# Substitutions in a nanobody against a Marinobacter PAS domain protein

The target, from a Marinobacter PAS domain-containing protein: MQLLQQKDFKALVDNHPRAIMLSTTEPRIAYVNRMFRAVTGYQADEVLGEAPSLLSSGMHSSEFYQAMWDSIDHQGRWEGLIWNRRKNGETYPQWLTIYPVEHDDRRFYAGVFMDVGDITAGDERLASLAYYDPLTELPNRSLF

The starting nanobody: EVQLVESGGGLVQAGGSLRLSCVASGIDIGLNNMAWYRQPPGNERDWVATILRKGTAYADSVKGRFTVSRDNAKNTLYLQMNSLEPEDTATYYCWDGDLGIWGQGTLVTVSS

Predicted structure:
Amino acid sequence: MQLLQQKDFKALVDNHPRAIMLSTTEPRIAYVNRMFRAVTGYQADEVLGEAPSLLSSGMHSSEFYQAMWDSIDHQGRWEGLIWNRRKNGETYPQWLTIYPVEHDDRRFYAGVFMDVGDITAGDERLASLAYYDPLTELPNRSLF
Amino acid sequence: EVQLVESGGGLVQAGGSLRLSCVASGIDIGLNNMAWYRQPPGNERDWVATILRKGTAYADSVKGRFTVSRDNAKNTLYLQMNSLEPEDTATYYCWDGDLGIWGQGTLVTVSS
Repeated sequence: MQLLQQKDFKALVDNHPRAIMLSTTEPRIAYVNRMFRAVTGYQADEVLGEAPSLLSSGMHSSEFYQAMWDSIDHQGRWEGLIWNRRKNGETYPQWLTIYPVEHDDRRFYAGVFMDVGDITAGDERLASLAYYDPLTELPNRSLF
Repeated sequence: EVQLVESGGGLVQAGGSLRLSCVASGIDIGLNNMAWYRQPPGNERDWVATILRKGTAYADSVKGRFTVSRDNAKNTLYLQMNSLEPEDTATYYCWDGDLGIWGQGTLVTVSS
């Protein structure tokens, strides 16, 4: 008797408390979970096959994205604050972690994020912000 | 050299219409995620409309009045603006989200 099946792992990801997006290397969105849909306002059929840039607010420079991808390539991940846009046009800050996943000679990227725009959030969010470097663009992966 | 060039801006009376064009060169825009943004004088750049592979989305302030479209044969993104209001006065920018590039902008002035 198998304890868990493949569909059980898919259900676990879909019920994850953080938003999750999986992207091919082209890049094209291949999967989004329930929390992704709740945070962004997009349904899966609206974003599958689209580039992740559809979430962009347009507020970040090309240098910002170059540094992000340099970190992924050099350190195997990027984590930080990014300003994105919901389907309804609202700009919001999200705390985003990006890392590559390799499976069966295939490579794709996972983006895992939470909406951090709620300034009335409990003390845990305020404590977390106070724990980070006073420059809110944490983490500082390079002093340079 | 890859460029996006907007045109079609100008002075128009309230209630009028304008069609903006964004011609791409050096690339084929294909089905890229593309958008229009606008920057009112002295204000931040605001999102206006997005065209995706399978759909479009609009800011609430322009829904029903503006229509984004593209003509791949002409490698051009369009913004049809109807029922213009003075609040629509801005420099309008074309953005290709797949490439991360901006056009230089075209000024639209709506007089009352």

The site was mostly loops and helices. Target Tyr42 and Leu54 offered hydrophobic surface, alongside acidic Glu46 and Glu50, basic Arg28 and Arg85, and a serine-rich stretch from Ser53 to Gly58.

All structures here were modelled, and every effect on binding came from computation rather than experiment. Numbering is sequential along each chain, not by an antibody scheme, and residues are the binder's unless marked as the target's.

## Round 1: Leu52→Phe, Arg53→Gly, Gly97→Asp

In CDR2, Leu52 rested on target Leu54 and Arg53 on target Glu50, while Gly97 in CDR3 grazed target Ser53. The predicted direction for binding was downward. No reliable pose emerged, so the cause remained open.

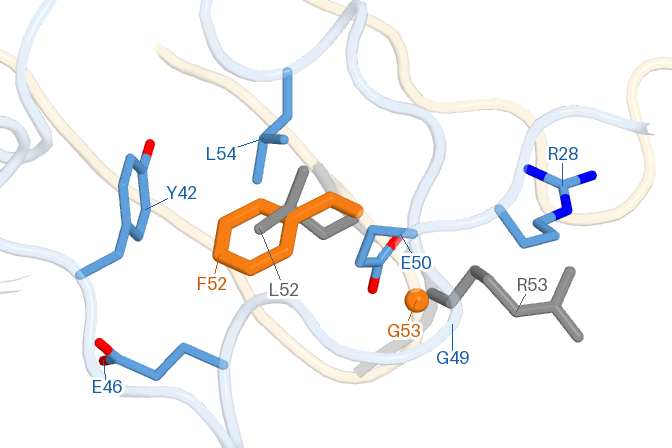
Leu52→Phe and Arg53→Gly near target Glu50 and Leu54, with old side chains gray, new ones orange and target residues blue. Each close-up shows one of several predicted models, with close polar atoms joined by dashes; the description keeps to bonds found in a majority of the models.

## Round 2: Leu52→Ala, Arg53→Asn, Asp98→Ser

The same CDR2 pair was shortened, along with Asp98, which brushed target Arg28, Ala51 and Ser53. This set underperformed the parent sequence in predicted binding. Its placement was uncertain, but smaller side chains may have covered target Leu54 and Glu50 less well.

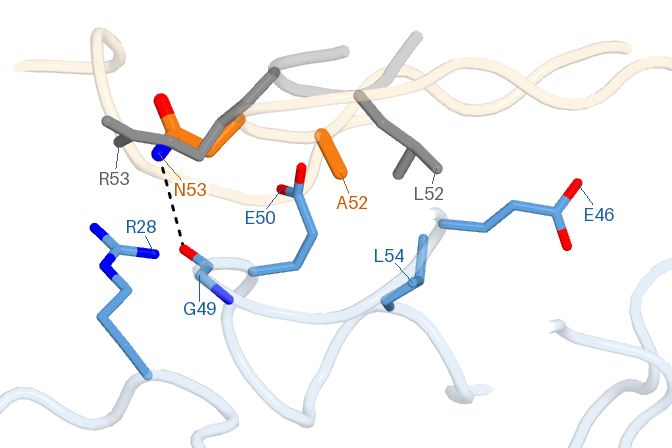
Leu52→Ala and Arg53→Asn near target Glu50 and Leu54.

## Round 3: Leu52→Tyr, Lys54→Glu

Leu52 touched target Leu54, and Lys54 hydrogen-bonded to target Leu48 and Glu50. With these substitutions, predicted binding dropped. Contacts could not be assigned, though glutamate plausibly suited this acidic patch poorly.

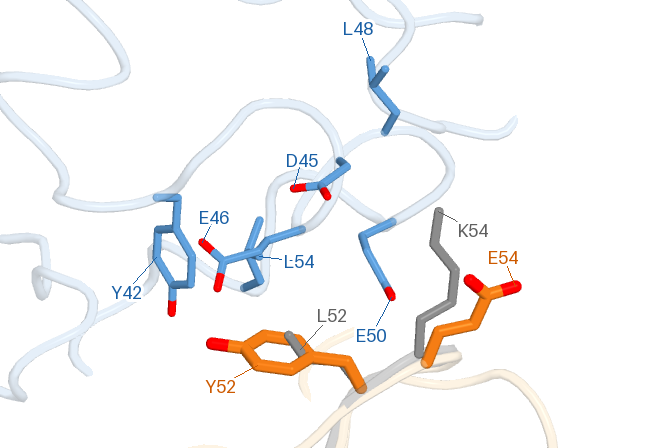
Leu52→Tyr and Lys54→Glu near target Asp45, Glu46 and Leu54.

## Round 4: Leu52→Arg, Gly97→Asp

Charges replaced the leucine on target Leu54 and the glycine beside target Ser53. Modelled binding moved downward. There was no dependable pose, but burying either charge could have been costly.

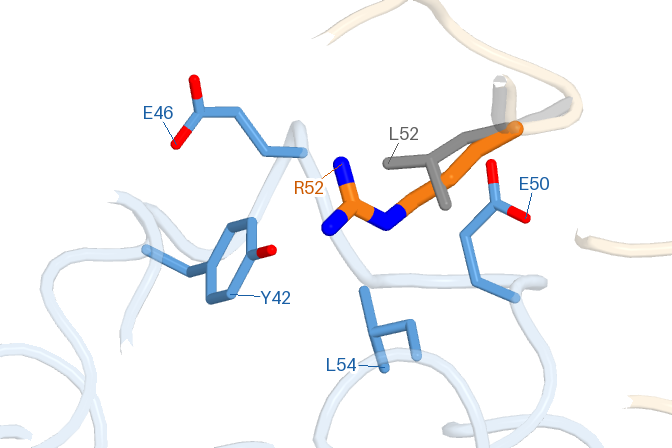
Leu52→Arg near target Tyr42 and Leu54.

## Round 5: Arg53→Leu, Lys54→Tyr

Both original residues used their backbones to hydrogen-bond to target Glu50. The variant was predicted to bind less well than the parent sequence. It could not be placed reliably; losing two positive charges near target glutamates may have mattered.

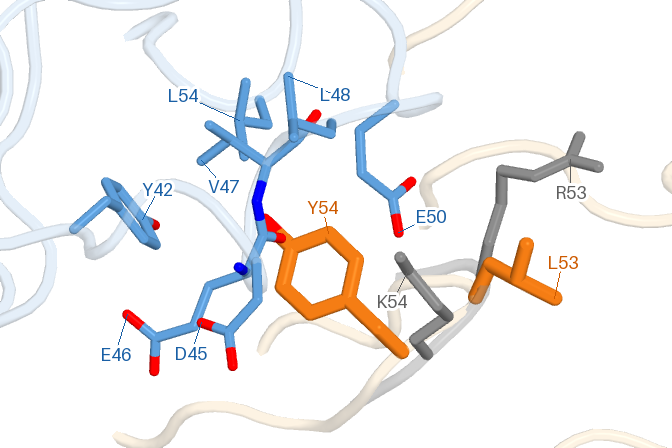
Arg53→Leu and Lys54→Tyr near target Glu46 and Glu50.

## Round 6: Leu52→Tyr, Lys54→Arg, Trp95→Tyr

Leu52 met target Leu54, Lys54 met target Leu48 and Glu50, and Trp95 in CDR3 lay against target Ser56. Expected binding fell. Without a trustworthy pose, contacts offered no explanation.

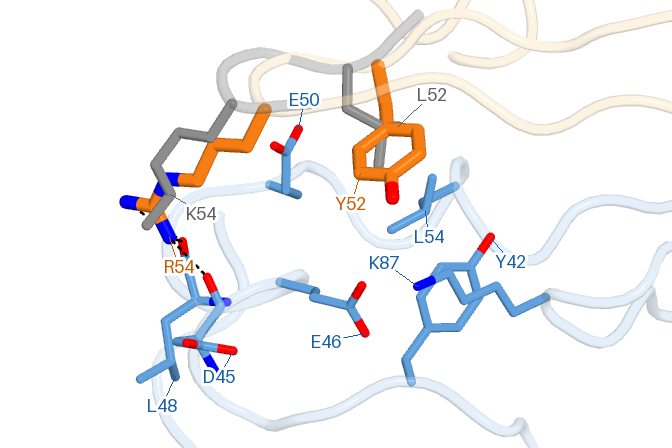
Leu52→Tyr and Lys54→Arg near target Leu48, Glu50 and Leu54.

## Round 7: Trp95→Tyr, Asp98→Phe

Trp95 lay on target Ser56, while Asp98 only skimmed target Arg28, Ala51 and Ser53. The binding prediction moved upward, and this became the parent sequence.

Tyr95 hydrogen-bonded to target Ser56 and the backbone of target Gly58, and Phe98 settled against target Pro27. Leu31 gained a backbone hydrogen bond to target Arg28, while Lys54 lost its bond to target Leu48. The new hydroxyl, the added nonpolar surface or both may have helped.

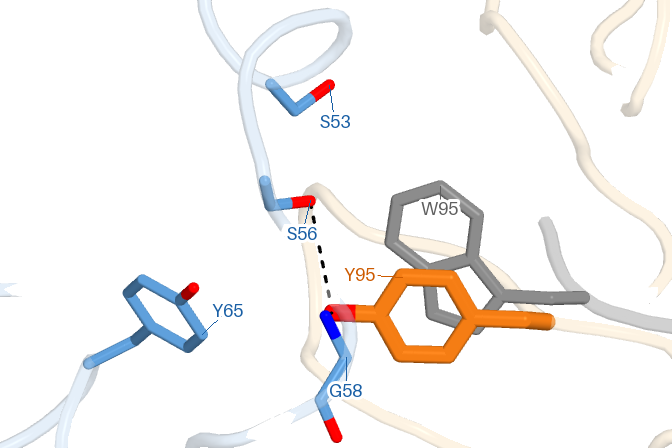
Trp95→Tyr near target Ser56 and Gly58.

## Round 8: Arg53→Lys, Lys54→Arg, Gly100→Val

Arg53 contacted target Arg28, Gly49 and Glu50, Lys54 bonded to target Glu50, and Gly100 in CDR3 grazed the region around target Tyr65. Predicted binding fell far short of the parent sequence, with no clear pose. Keeping the CDR2 charges was evidently not enough in this combination.

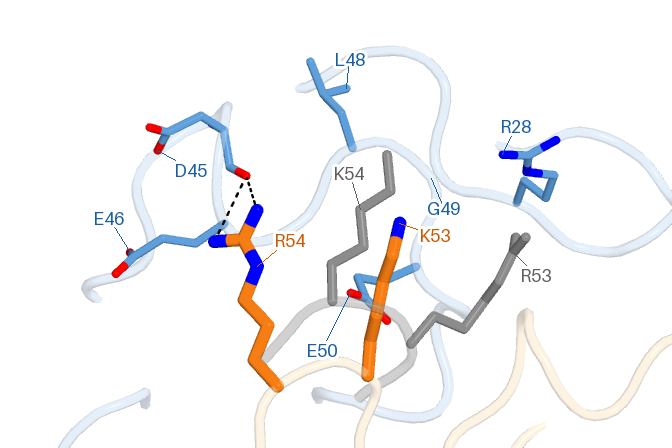
Arg53→Lys and Lys54→Arg near target Gly49 and Glu50.

## Round 9: Leu31→Asn, Gly55→Ser

Leu31 in CDR1 bonded through its backbone to target Arg28, whereas Gly55 in CDR2 had no lasting contact. Computed binding dropped sharply. The pose was unresolved, but leucine may have helped shape CDR1.

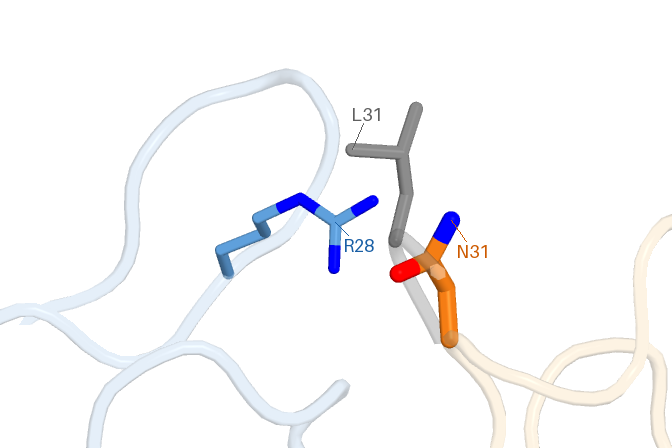
Leu31→Asn near target Arg28.

## Round 10: Tyr95→Arg

Tyr95 hydrogen-bonded to target Ser56 and Gly58. The predicted direction for binding was steeply downward. No convincing pose formed, and a flexible, charged side chain was probably a poor replacement for an aromatic ring.

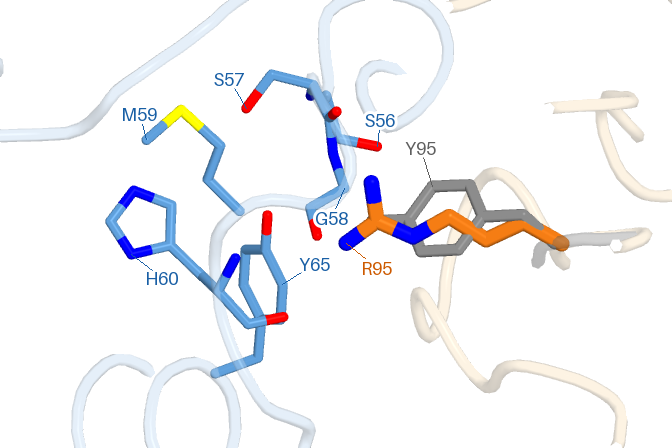
Tyr95→Arg near target Ser56 and Gly58.

## Round 11: Gly55→Ser, Tyr95→Trp, Leu99→Asn

Gly55 had no steady partner, Tyr95 bonded to target Ser56 and Gly58, and Leu99 brushed target Ser62 and Tyr65. This set outperformed the parent sequence in predicted binding and replaced it.

The pose shifted. Ser55 hydrogen-bonded to target Glu46, the restored Trp95 leaned on target Ser53, and Asn99 found no stable contact. Leu52 gained packing against target Tyr42 and Glu50, and Arg53 bonded to target Leu48, while Asn33, Tyr37 and Thr50 each lost a hydrogen bond. Ser55 may have contributed, but it also appeared in round 9 and was never tested alone.

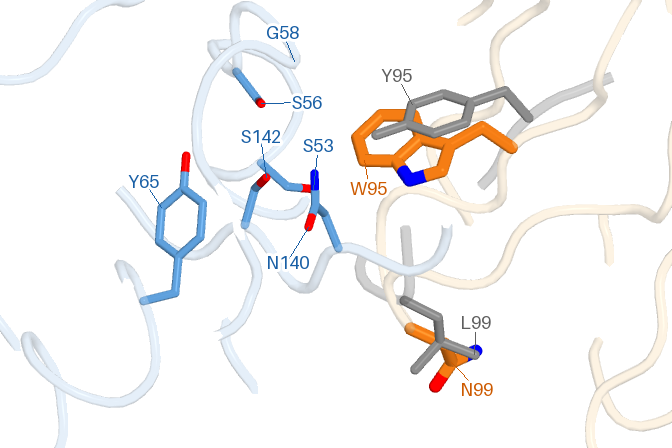
Tyr95→Trp and Leu99→Asn with target Ser53, Ser56 and Tyr65.

## Round 12: Arg53→Tyr, Phe98→Pro

Arg53 now formed a salt bridge with target Glu50, and Phe98 covered target Glu26, Pro27, Arg28 and Ala51. Modelled binding fell steeply. The variant had no reliable placement, perhaps because it gave up both the charge pair and the ring at 98.

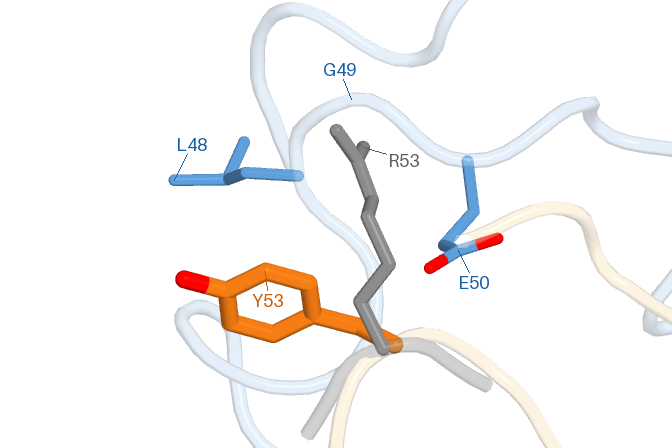
Arg53→Tyr near target Leu48, Gly49 and Glu50.

## Round 13: Gly100→Phe

Gly100 had no consistent target contact at this stage. Predicted binding moved upward, and the substitution was kept. Phe100 packed against target Ser53 and Tyr65. As the only change, it earned the credit, probably by covering surface that glycine could not reach.

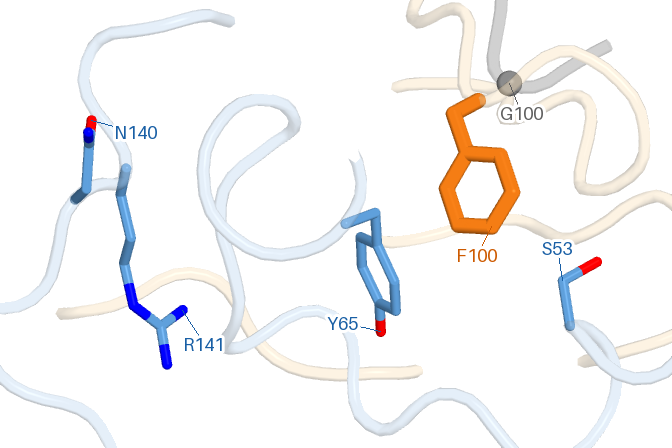
Gly100→Phe near target Ser53 and Tyr65.

## Round 14: Asn33→Lys

Asn33 in CDR1 hydrogen-bonded to target Ser53 and touched target Leu54. The variant trailed the parent sequence widely in predicted binding. Its pose was uncertain, but lysine was likely too long, or too costly to bury, for this close polar contact.

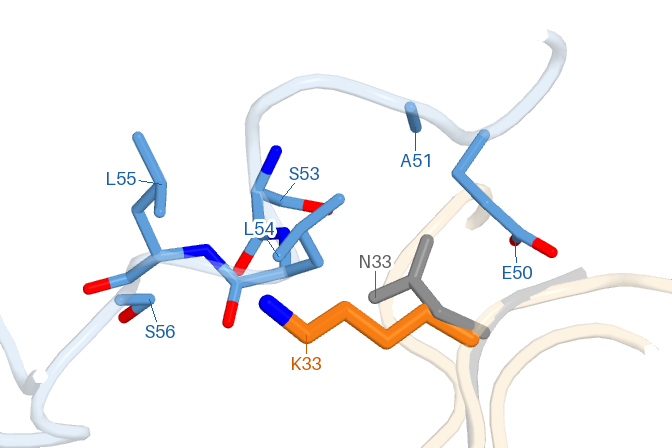
Asn33→Lys near target Ser53 and Leu54.

## Round 15: Ser55→Asn, Gly97→Ser

Ser55 hydrogen-bonded to target Glu46, and the Gly97 backbone to target Ser53. Expected binding dropped sharply. No firm pose emerged; either larger residue could have crowded its partner.

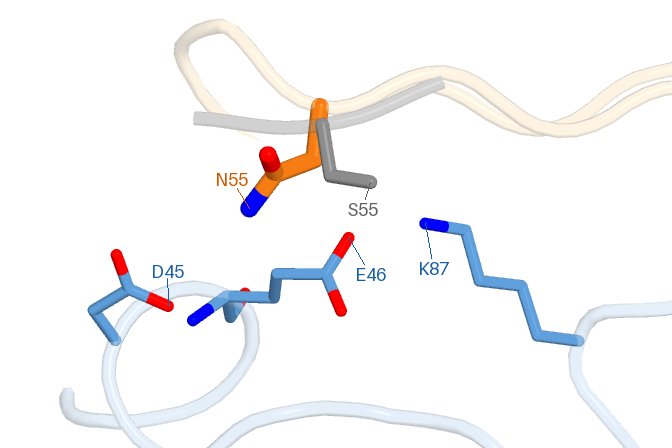
Ser55→Asn near target Asp45, Glu46 and Lys87.

## Round 16: Asn33→Phe, Ser55→Thr, Phe98→Trp

Asn33 met target Ser53 and Leu54, Ser55 met target Glu46, and Phe98 lay across target Glu26, Arg28 and Ala51. The binding prediction went far downward. New contacts were unresolved, though added bulk at three occupied spots was a plausible cause.

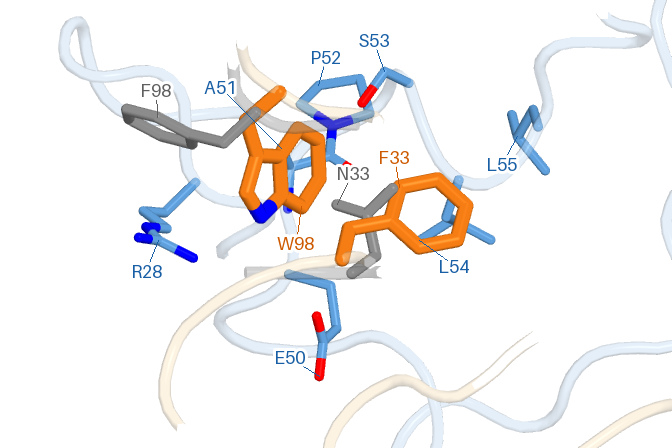
Asn33→Phe and Phe98→Trp near target Arg28, Ala51 and Ser53.

## Round 17: Leu31→Trp, Asn32→Tyr

Leu31 held its backbone bond to target Arg28, and Asn32 lightly touched target Arg28 and Glu50. The pair greatly underperformed the parent sequence in predicted binding.

Trp31 kept the bond and added packing against target Arg28, while Tyr32 stayed peripheral. However, Phe98 lost its packing against target Arg28 and Ala51, and Tyr37 its bond to target Arg85. The new contact may have come at the expense of better ones.

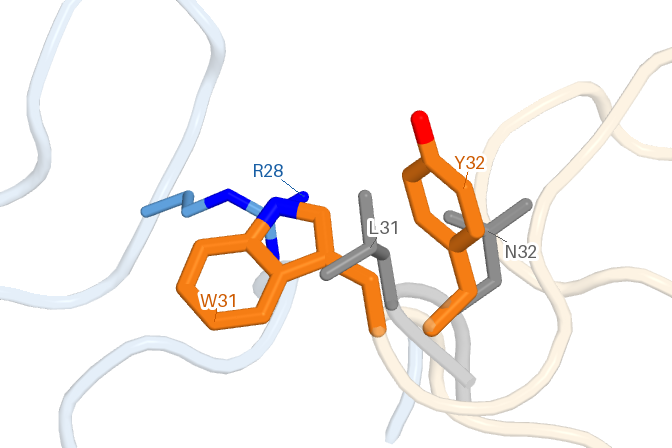
Leu31→Trp and Asn32→Tyr near target Arg28.

## The final design

The best design came from round 13: EVQLVESGGGLVQAGGSLRLSCVASGIDIGLNNMAWYRQPPGNERDWVATILRKSTAYADSVKGRFTVSRDNAKNTLYLQMNSLEPEDTATYYCWDGFNFIWGQGTLVTVSS

It carried Gly55→Ser, Asp98→Phe, Leu99→Asn and Gly100→Phe. It was predicted to bind far better than the start, with moderate confidence in the modelled interface.

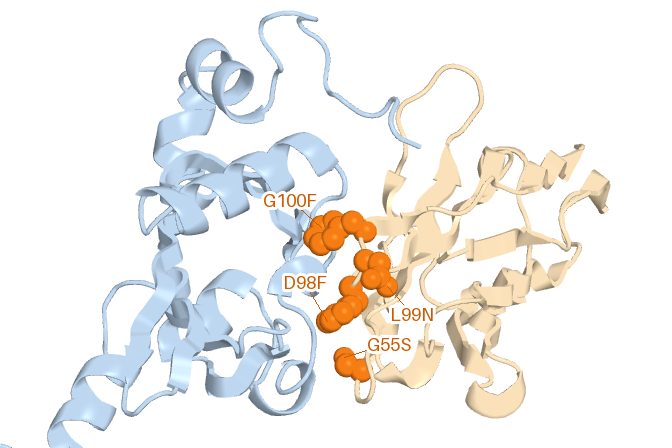
The final complex, with the target pale blue, the binder pale orange and side chains that differ from the start as orange spheres.

## What this target wants

The predictions favored an aromatic CDR3: Trp95 on target Ser53 and Ser56, Phe98 on target Glu26, Arg28 and Ala51, and Phe100 on target Ser53 and Tyr65. Tyrosine also served at 95 in an earlier pose. Compact residues supplied hydrogen bonds, from Asn33 and Gly97 to target Ser53 and from Ser55 to target Glu46.

In CDR2, the favored design kept hydrophobic Leu52 against target Tyr42 and Leu54, and positive Arg53 paired with target Glu50, though neither was ever changed alone. Framework Tyr37 and Trp47, never varied, met target Arg85.

The clearest things to avoid, by prediction, were lysine at 33 and arginine at 95. Combinations that replaced Leu31, Leu52, Arg53, Gly97 or Phe98 also fared poorly, so the models favored leaving those contacts intact and adding a ring where, as at 100, target surface lay unused.